# Minibinder changes against a B-like cyclin

The binder covers a surface of a B-like cyclin from Pentapetalae where helices meet an exposed loop, with hydrophobic side chains lying among charged ones. All structures and binding outcomes here are computed predictions, with no measured affinity behind them.

Target sequence: MAANFWTSSHYKQLLDQEEVDMVHPLDKEKGITLEDFKIIKTQMTIYIGILAQQVKVRQRVVATAVAYMRRVYTRKSMSEYDPRLAAPTCLYLASKAEESTVQARVISFYIKKLYSDEKYRYEIKEIFEMEVKILEALNFYLVVFHPYRSLPQ

Starting binder, 77 residues: DLYELYRQVKIFEMILYDASKTKLGKKEGFLDKLEKAMEKTFNKIDKKLKNKNIEEYKIMQKVKKILFKRLYKIKNQ

Structure prediction before any mutation:
């Protein structure tokens, strides 16, 4: 048994968490702590899951959408990329990238259902505008590997 | 990995289709950034295929020409 396998795997997990859990300076200026940042990302993951259940996409699509969300916030602020709009837009992009396309109007419908407060209504136009921002933030690279669907090396 | 690169080419096709059907490409600089990303991906594909698999290389050169033609058509709208 290779004891160093466990140590190496643990070390990689620590490095990956460090990269993901850095708060953007613009968000720090607004008083967002690392704890807040982590809570918001967890809430976004739950939100993506709820939307995915409503629009009936495969779990692979959810995993890809979460990966996009995490990559965006390694470089971009939540002030620039509103989590309430970015989360469903990540799901929309992931559905297309995983060839299980969900129409933007369907996404928009369920956003409106979940945020029935008139202050926070989102239109299809805003999904498309956020899509552009997210594509640029991801440098148009949308391919994601999934452990359960990847071929062995 | 060639499979990754081919999947990314499919993603570029999807992005170009959306841009042709919507106002996605109206943002200044968006199509220029997309062009650069496409160039980088096809350069990697060319390096992996040139002098190693002439049949796939020829196919991917045709795909490259088609996708760049679509890009430039959208730029001129």
């Amino acid at each position: 048994m290779a004891a160093n396998f466990w140590t190496s795997s643990h070390y990689k997990q620590l490095l990956d968490q460090e990269e993901v859990d850095m708060v953007h300076p613009l968000d720090k200026e607004k008083g967002i702590t690392l704890e807040d940042f982590k809570i918001i990302k967890t809430q976004m993951t739950i939100y993506i899951g709820i939307l995915a259940q409503q629009v009936k996409v495969r779990q692979r699509v959810v995993a890809t959408a979460v990966a996009y969300m995490r990559r965006v916030y390694t470089r971009k602020s939540m002030s620039e990329y509103d989590p309430r709009l970015a989360a469903p837009t990540c799901l929309y992009l992931a559905s297309k990238a995983e060839e299980s396309t969900v129409q933007a109007r369907v996404i928009s419908f369920y956003i409106k259902k979940l945020y029935s407060d008139e202050k926070y209504r989102y239109e299809i136009k805003e999904i498309f505008e956020m899509e552009v921002k997210i594509l640029e933030a991801l440098n148009f690279y949308l391919v994601v590997f999934h452990p359960y669907r990847s071929l062995p090396q | 990995d060639l499979y990754e690169l081919y999947r990314q080419v499919k993603i570029f096709e999807m992005i170009l289709y959306d841009a042709s059907k919507t106002k996605l490409g109206k943002k200044e600089g968006f199509l220029d950034k997309l062009e650069k990303a496409m160039e980088k991906t096809f350069n990697k594909i060319d390096k992996k295929l040139k002098n190693k698999n002439i049949e796939e290389y020829k196919i991917m050169q045709k795909v490259k020409k088609i996708l760049f033609k679509r890009l430039y058509k959208i730029k001129n709208q």

The binder's first helix crosses the target's Phe140–Val143 loop and reaches its Lys96 and Glu99. After a connecting loop, the second helix lies against the target's Val132, Leu135, Glu136 and Phe140. Each mutant is made from, and compared with, the best design so far, called the baseline. Changes always refer to binder residues.

## Q8I and L34E

Q8I with L34E is predicted to be very harmful, and no reliable pose emerges. In the first helix, Gln8 hydrogen-bonds to the target backbone at Phe140 and Leu142, which isoleucine's side chain cannot do. In the second, Leu34 rests on the target's Phe140, a poor neighbor for glutamate. Either change could be responsible, and neither is kept.

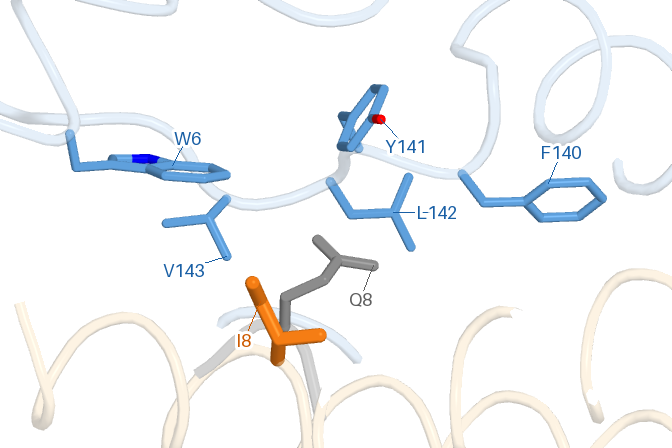
Q8I near the target's Phe140, Tyr141 and Leu142, with the old side chain gray, the new one orange and target residues blue. Only one of the repeated predictions is pictured each time, with dashes for its possible hydrogen bonds; some don't hold up in repeat predictions, and the text doesn't count them.

## R7Y and I11T

Combining R7Y and I11T in the first helix is expected to give a much weaker binder, with its placement uncertain. Tyrosine cannot reproduce Arg7's salt bridge to the target's Glu98. Threonine offers less hydrophobic surface than Ile11 to the target's Leu142 and Val143, and favors helices less. The starting design stays.

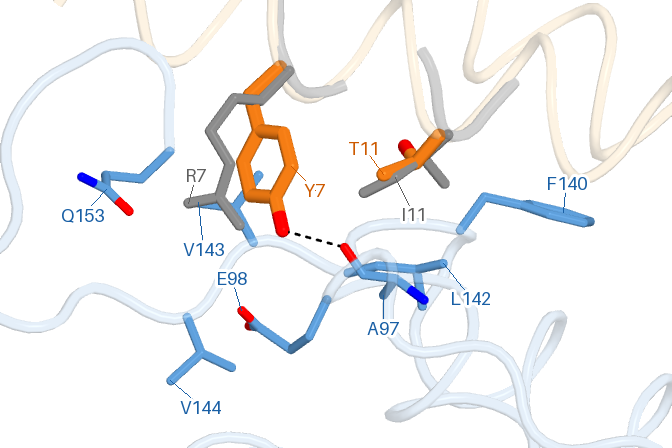
R7Y and I11T beside the target's Glu98, Leu142 and Val143.

## Y3E and L24F

Y3E with L24F is predicted to be helpful. Position 3, early in the first helix, has no lasting target contact as either residue. In the connecting loop, Leu24 only grazes the target's Phe128 and Val132, whereas Phe24 lies against its Glu131, Val132 and Leu135. Binder Lys33 also gains a salt bridge to target Glu136. The ring's greater reach is a plausible cause, though Glu3 may contribute. This mutant becomes the baseline.

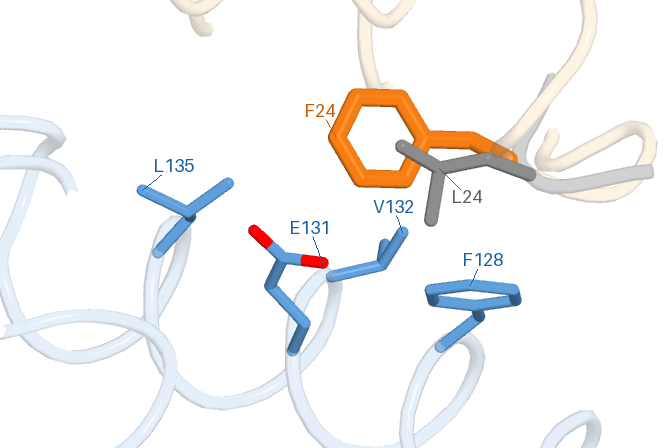
L24F among the target's Phe128, Glu131, Val132 and Leu135.

## R7K and F24L

A weaker binder is expected from R7K and F24L, so both are dropped. Lys7 still touches the target's Val143, but loses arginine's salt bridge to Glu98 and sits near the like-charged Arg60. Leu24 reaches only the target's Val132, giving up Glu131 and Leu135. That fits a preference for the larger ring without isolating it.

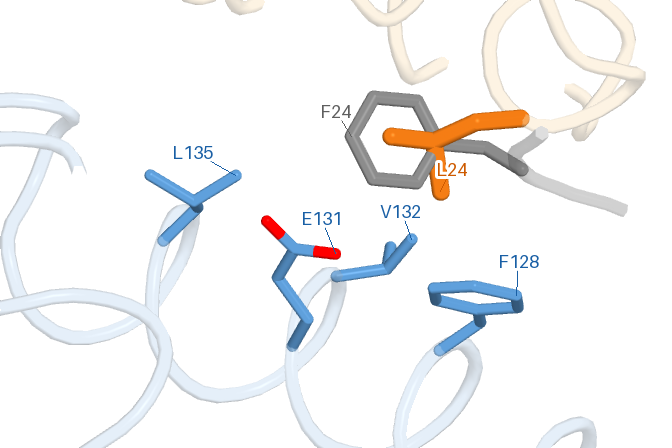
F24L facing the target's Glu131, Val132 and Leu135.

## F24Y and F30S

The pair F24Y and F30S is predicted to be very harmful and yields no dependable complex. Phe30, in the second helix, spans the target's Val132, Leu135, Glu136 and Phe140, a patch serine is too small to cover. Tyr24 adds a hydroxyl beside the same patch. Losing the Phe30 ring seems the greater disturbance, and the baseline stands.

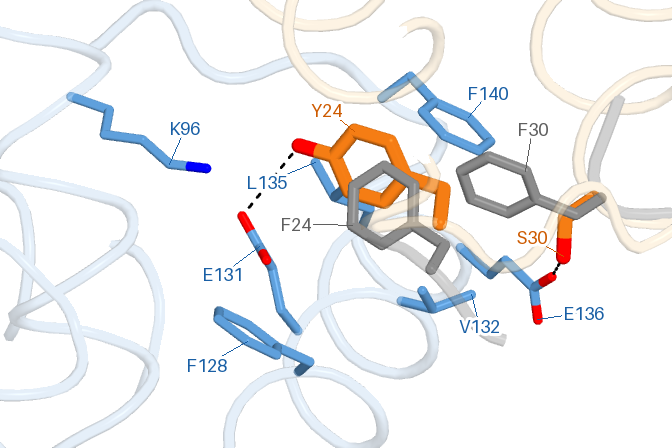
F30S and F24Y over the target's Val132, Leu135, Glu136 and Phe140.

## E3Y and A37I

With E3Y and A37I, the mutant is expected to bind far more weakly and is discarded. It has no convincing pose. Tyr3 restores a starting residue that made no persistent contact. Ala37, in the second helix, sits against the target's Phe140, where branched isoleucine may not fit.

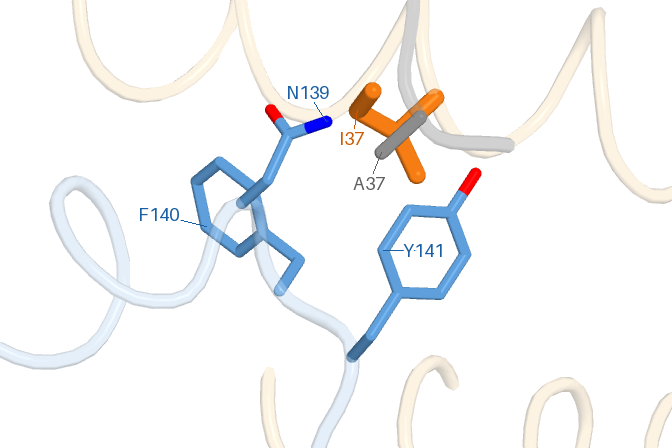
A37I next to the target's Asn139, Phe140 and Tyr141.

## E3A and F30M

E3A plus F30M is also predicted to be very harmful, leaving the binding mode unresolved and the baseline unchanged. Glu3 has no stable target contact to lose. Methionine keeps position 30 hydrophobic, but its flexible chain may cover the target's Leu135 and Phe140 less well than a flat ring.

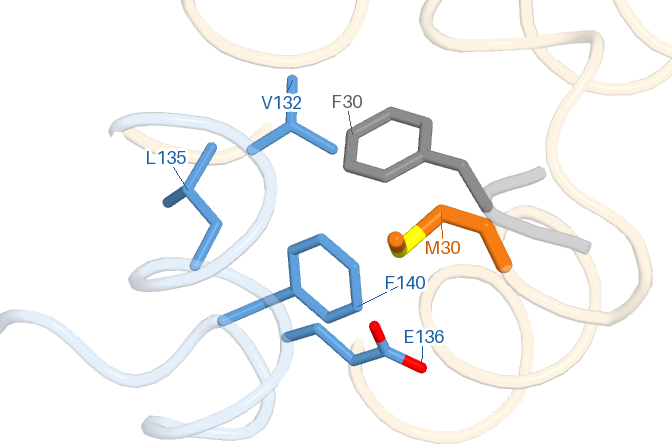
F30M with the target's Val132, Leu135, Glu136 and Phe140.

## R7K and L34M

R7K paired with L34M is predicted to be harmful and is not retained. Lys7 loses the salt bridge to the target's Glu98 and only brushes Val143. Met34 meets the target's Phe140 as leucine does, yet binder Ile15 loses that residue, and binder Phe24 loses the target's Glu131 and Leu135. Even conservative changes appear able to loosen packing elsewhere.

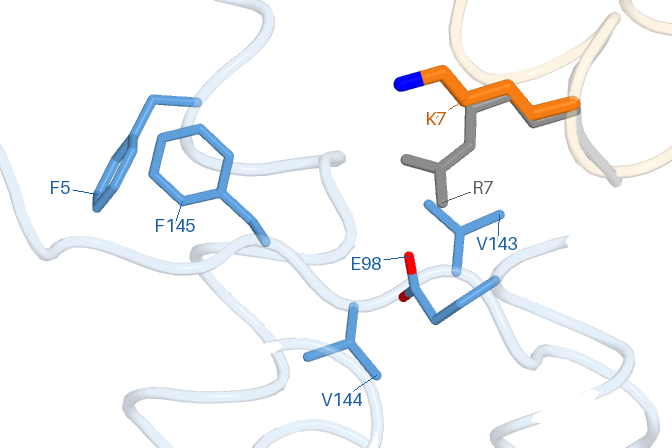
R7K near the target's Glu98, Val143 and Phe145.

## D1P and R7L

The D1P and R7L mutant is expected to be a weaker binder, and the baseline holds. Neither Asp1 nor Pro1, at the chain's tip, settles against the target. Leu7 keeps the target's Val143 and adds Phe145, but cannot pair with Glu98. The added hydrophobic contact apparently fails to offset that loss or an effect of proline.

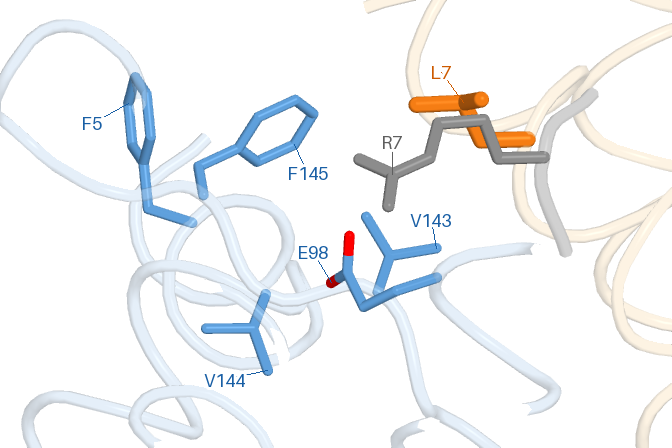
R7L alongside the target's Glu98, Val143 and Phe145.

## E3R and I15F

E3R and I15F together are predicted to be very harmful, with no trustworthy pose, and are rejected. Ile15, in the first helix, fits against the target's Leu135 and Phe140, where a ring may be too bulky. Arg3 reverses a charge outside the interface. Every mutant that replaces Glu3 has lost its pose, so an indirect role for that residue remains possible.

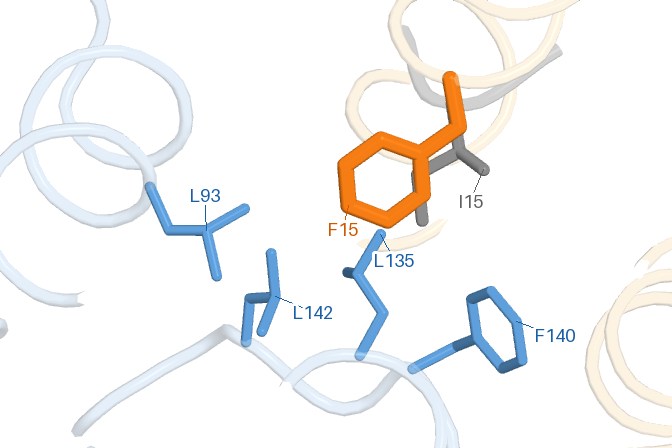
I15F among the target's Leu93, Leu135, Phe140 and Leu142.

## E4F and T22N

A stronger binder is expected from E4F and T22N, at opposite ends of the first helix. Phe4 gives up glutamate's contact and hydrogen bond with the target's Tyr141, but keeps Val143 and reaches Phe145, both suitable partners for a ring. Position 22 has no consistent contact before or after. Elsewhere, binder Ala37 gains target Tyr141, while Phe24 loses target Leu135 and Lys27 loses its salt bridge to target Glu136. Both changes enter the baseline, their separate contributions unknown.

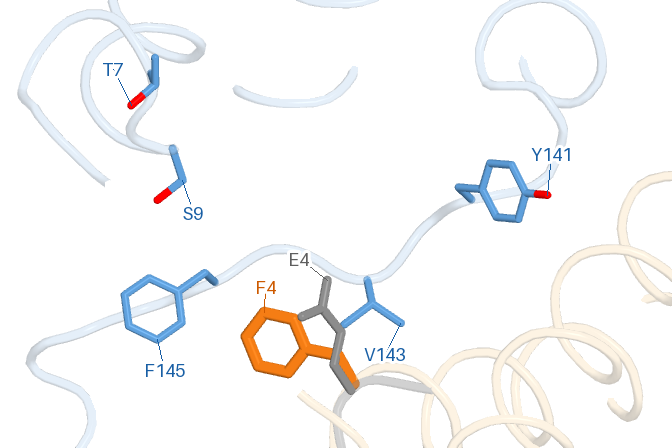
E4F by the target's Tyr141, Val143 and Phe145.

## F4E and R7E

F4E with R7E is predicted to be harmless, but brings no gain and is not adopted. Glu4 touches the target's Val143 and Phe145 as the ring does. Glu7 keeps the target's Val143, shedding both the Glu98 salt bridge and the like-charge approach to Arg60. Binder Lys10 loses its salt bridge to target Glu99. Unless the changes offset each other, neither Phe4 nor Arg7 is essential here.

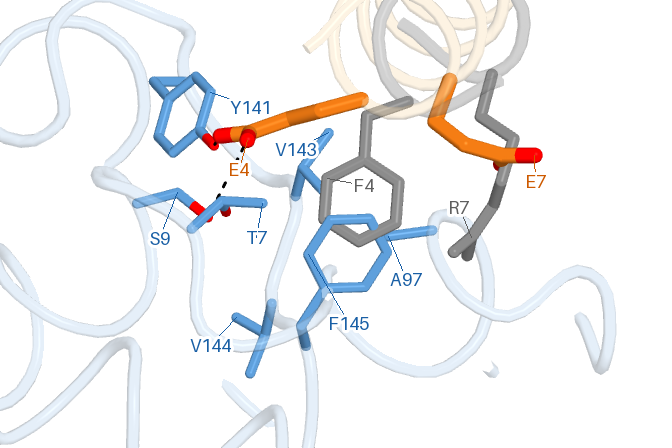
F4E and R7E near the target's Tyr141, Val143 and Phe145.

## M14Y and A37H

Introducing M14Y and A37H is expected to make a much weaker binder, so the baseline remains. Met14, in the first helix, lies along the target's Lys96, which the stiffer tyrosine hardly reaches. His37 keeps the target's Phe140 and Tyr141, adding contact with Asn139 and a hydrogen bond to Tyr141. Poorer packing at 14 or crowding at 37 may outweigh those additions.

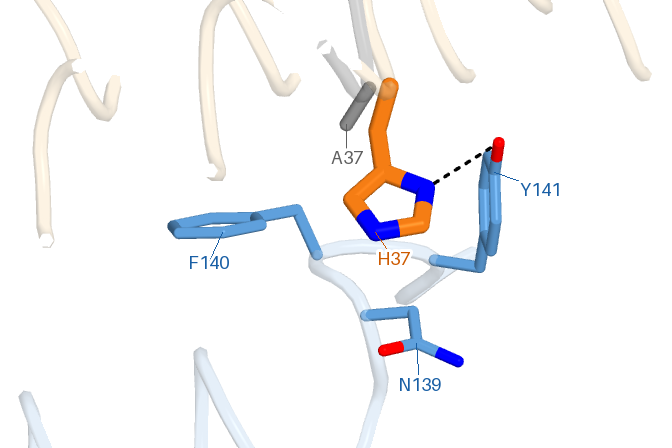
A37H against the target's Asn139, Phe140 and Tyr141.

## K27E and F30M

K27E with F30M is predicted to be very harmful and is set aside. In the connecting loop, Lys27 skims the target's Glu129 and Val132, while Glu27 makes no lasting contact, perhaps repelled by the acidic surface. Met30 misses the target's Leu135, and binder Lys33 and Ala37 both lose target Phe140. This again suggests that the Phe30 ring helps seat the second helix.

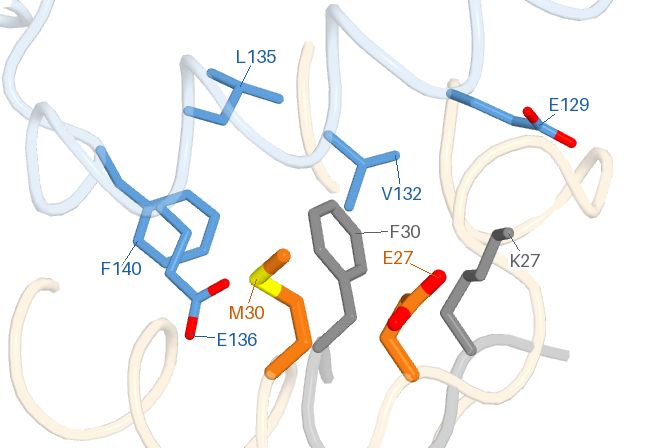
F30M and K27E facing the target's Glu129, Val132, Leu135 and Phe140.

## D18S and K27Y

D18S and K27Y are expected to give a much stronger binder. In the first helix, Asp18 forms a salt bridge with the target's Lys96 but lies near its Glu131. Ser18 hydrogen-bonds to that lysine without the like-charge conflict. Tyr27 rests on the target's Glu129 and Val132, which lysine only skims. Binder Asn22 replaces Lys23 against target Phe128, and Arg7 loses its salt bridge to target Glu98. Less repulsion and fuller packing could both contribute, and this mutant is the new baseline.

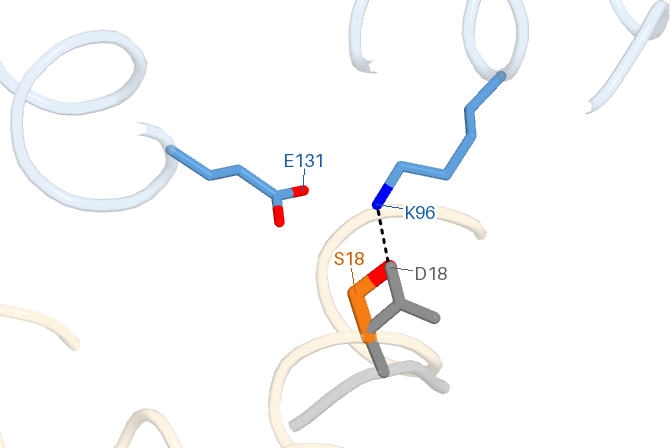
D18S between the target's Lys96 and Glu131.

## R7E and S20E

The predicted effect of R7E with S20E is harmless, with no real improvement, so neither is carried forward. Glu7 keeps the target's Val143 and removes arginine's like-charge approach to its Arg149. Position 20, in the first helix, stays clear of the target as either residue. The charge at 7 seems to matter little on this baseline.

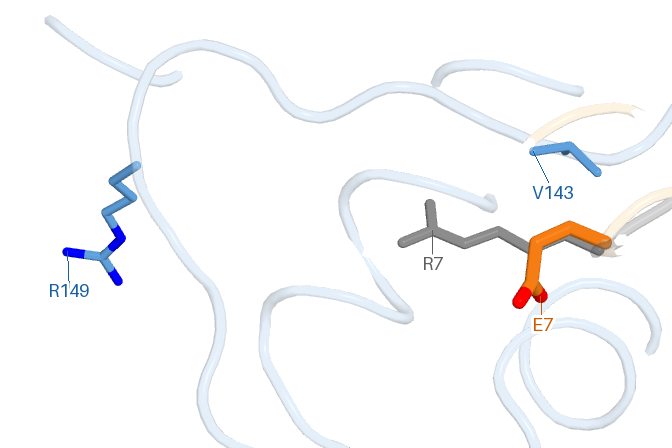
R7E beside the target's Val143 and Arg149.

## R7E and A37R

Pairing R7E with A37R is predicted to be very harmful, and the baseline is kept. Glu7 again touches the target's Val143. Arg37 adds hydrogen bonds to the target's Tyr141 and Asn139 backbone, but binder Gln8 loses its bond to the target's Leu142 backbone. Since R7E is tolerated alongside S20E, A37R is the likelier cause, perhaps by shifting the binder along the target loop.

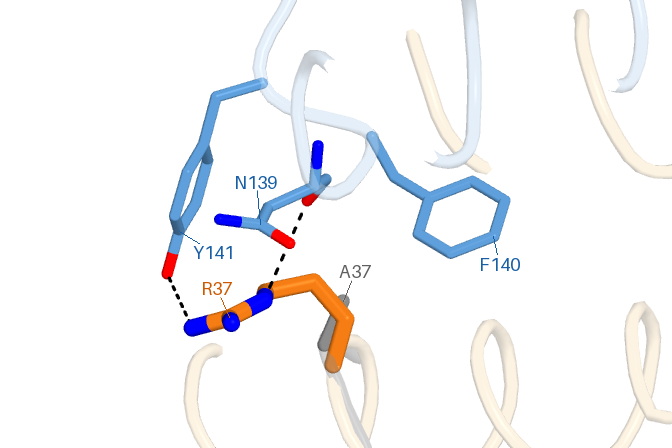
A37R at the target's Asn139, Phe140 and Tyr141.

## R7E and N22T

R7E with N22T is expected to be a much weaker binder and is not kept. Glu7 retains the target's Val143, and Thr22 touches its Phe128 just as Asn22 does, so the contacts do not explain the drop. The earlier tolerance of R7E points toward N22T, possibly because branched threonine suits this helix end poorly.

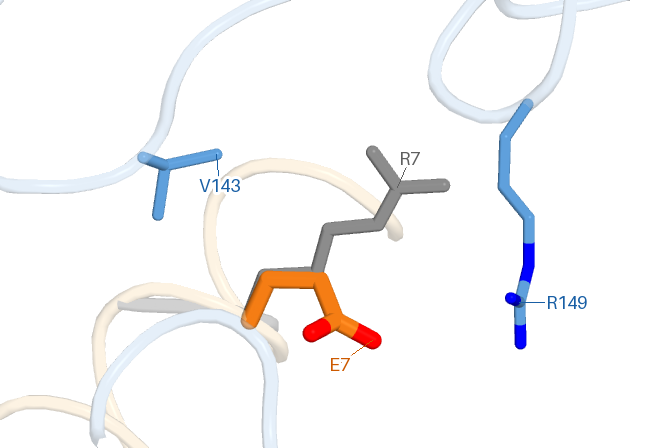
R7E with the target's Val143 and Arg149.

## The resulting design

The best design carries Y3E, E4F, D18S, T22N, L24F and K27Y. Its interface is modelled with confidence, and it is expected to be a much stronger binder than the start.

Final sequence: DLEFLYRQVKIFEMILYSASKNKFGKYEGFLDKLEKAMEKTFNKIDKKLKNKNIEEYKIMQKVKKILFKRLYKIKNQ

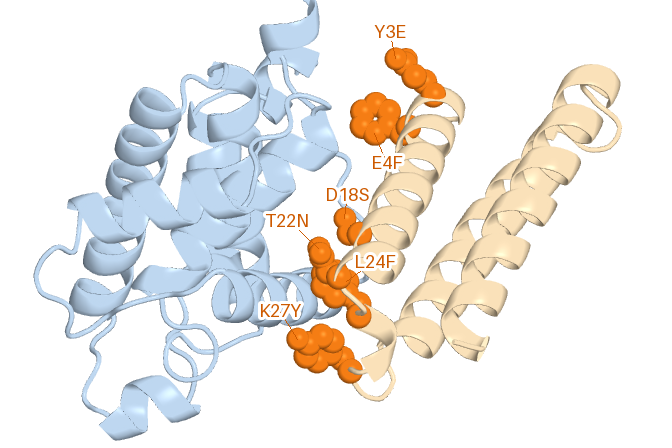
The whole final complex, with the target pale blue, the binder pale orange and side chains that differ from the start as orange spheres.

## What the predictions favor on this target

The predictions favor a hydrophobic center around the target's Leu135, Phe140 and Leu142, covered by binder Ile11, Ile15, Phe30 and Leu34. Gln8 supplies hydrogen bonds to the target's loop backbone. Position 37 does best as a small alanine, since every larger residue tried accompanies a large predicted loss, even when it adds hydrogen bonds.

In the binder's connecting loop, aromatic Phe24 and Tyr27 are favored over the target's Val132 and neighboring glutamates. The target's Lys96 is best met by flexible Met14 and neutral Ser18, and Asn22 is preferred beside its Phe128. At the rim, binder Lys10 and Lys33 pair with target Glu99 and Glu136. Binder positions 4 and 7, on the target's Val143, can accept glutamate, although mutants with lysine, leucine or tyrosine at 7 fare worse.

The predictions argue against losing the ring at 30, adding bulk at 15 or 37, making 11 or 34 polar, and placing acids at 18 or 27 near the target's glutamates. Because every mutant pairs two changes, these preferences for individual positions remain inferences.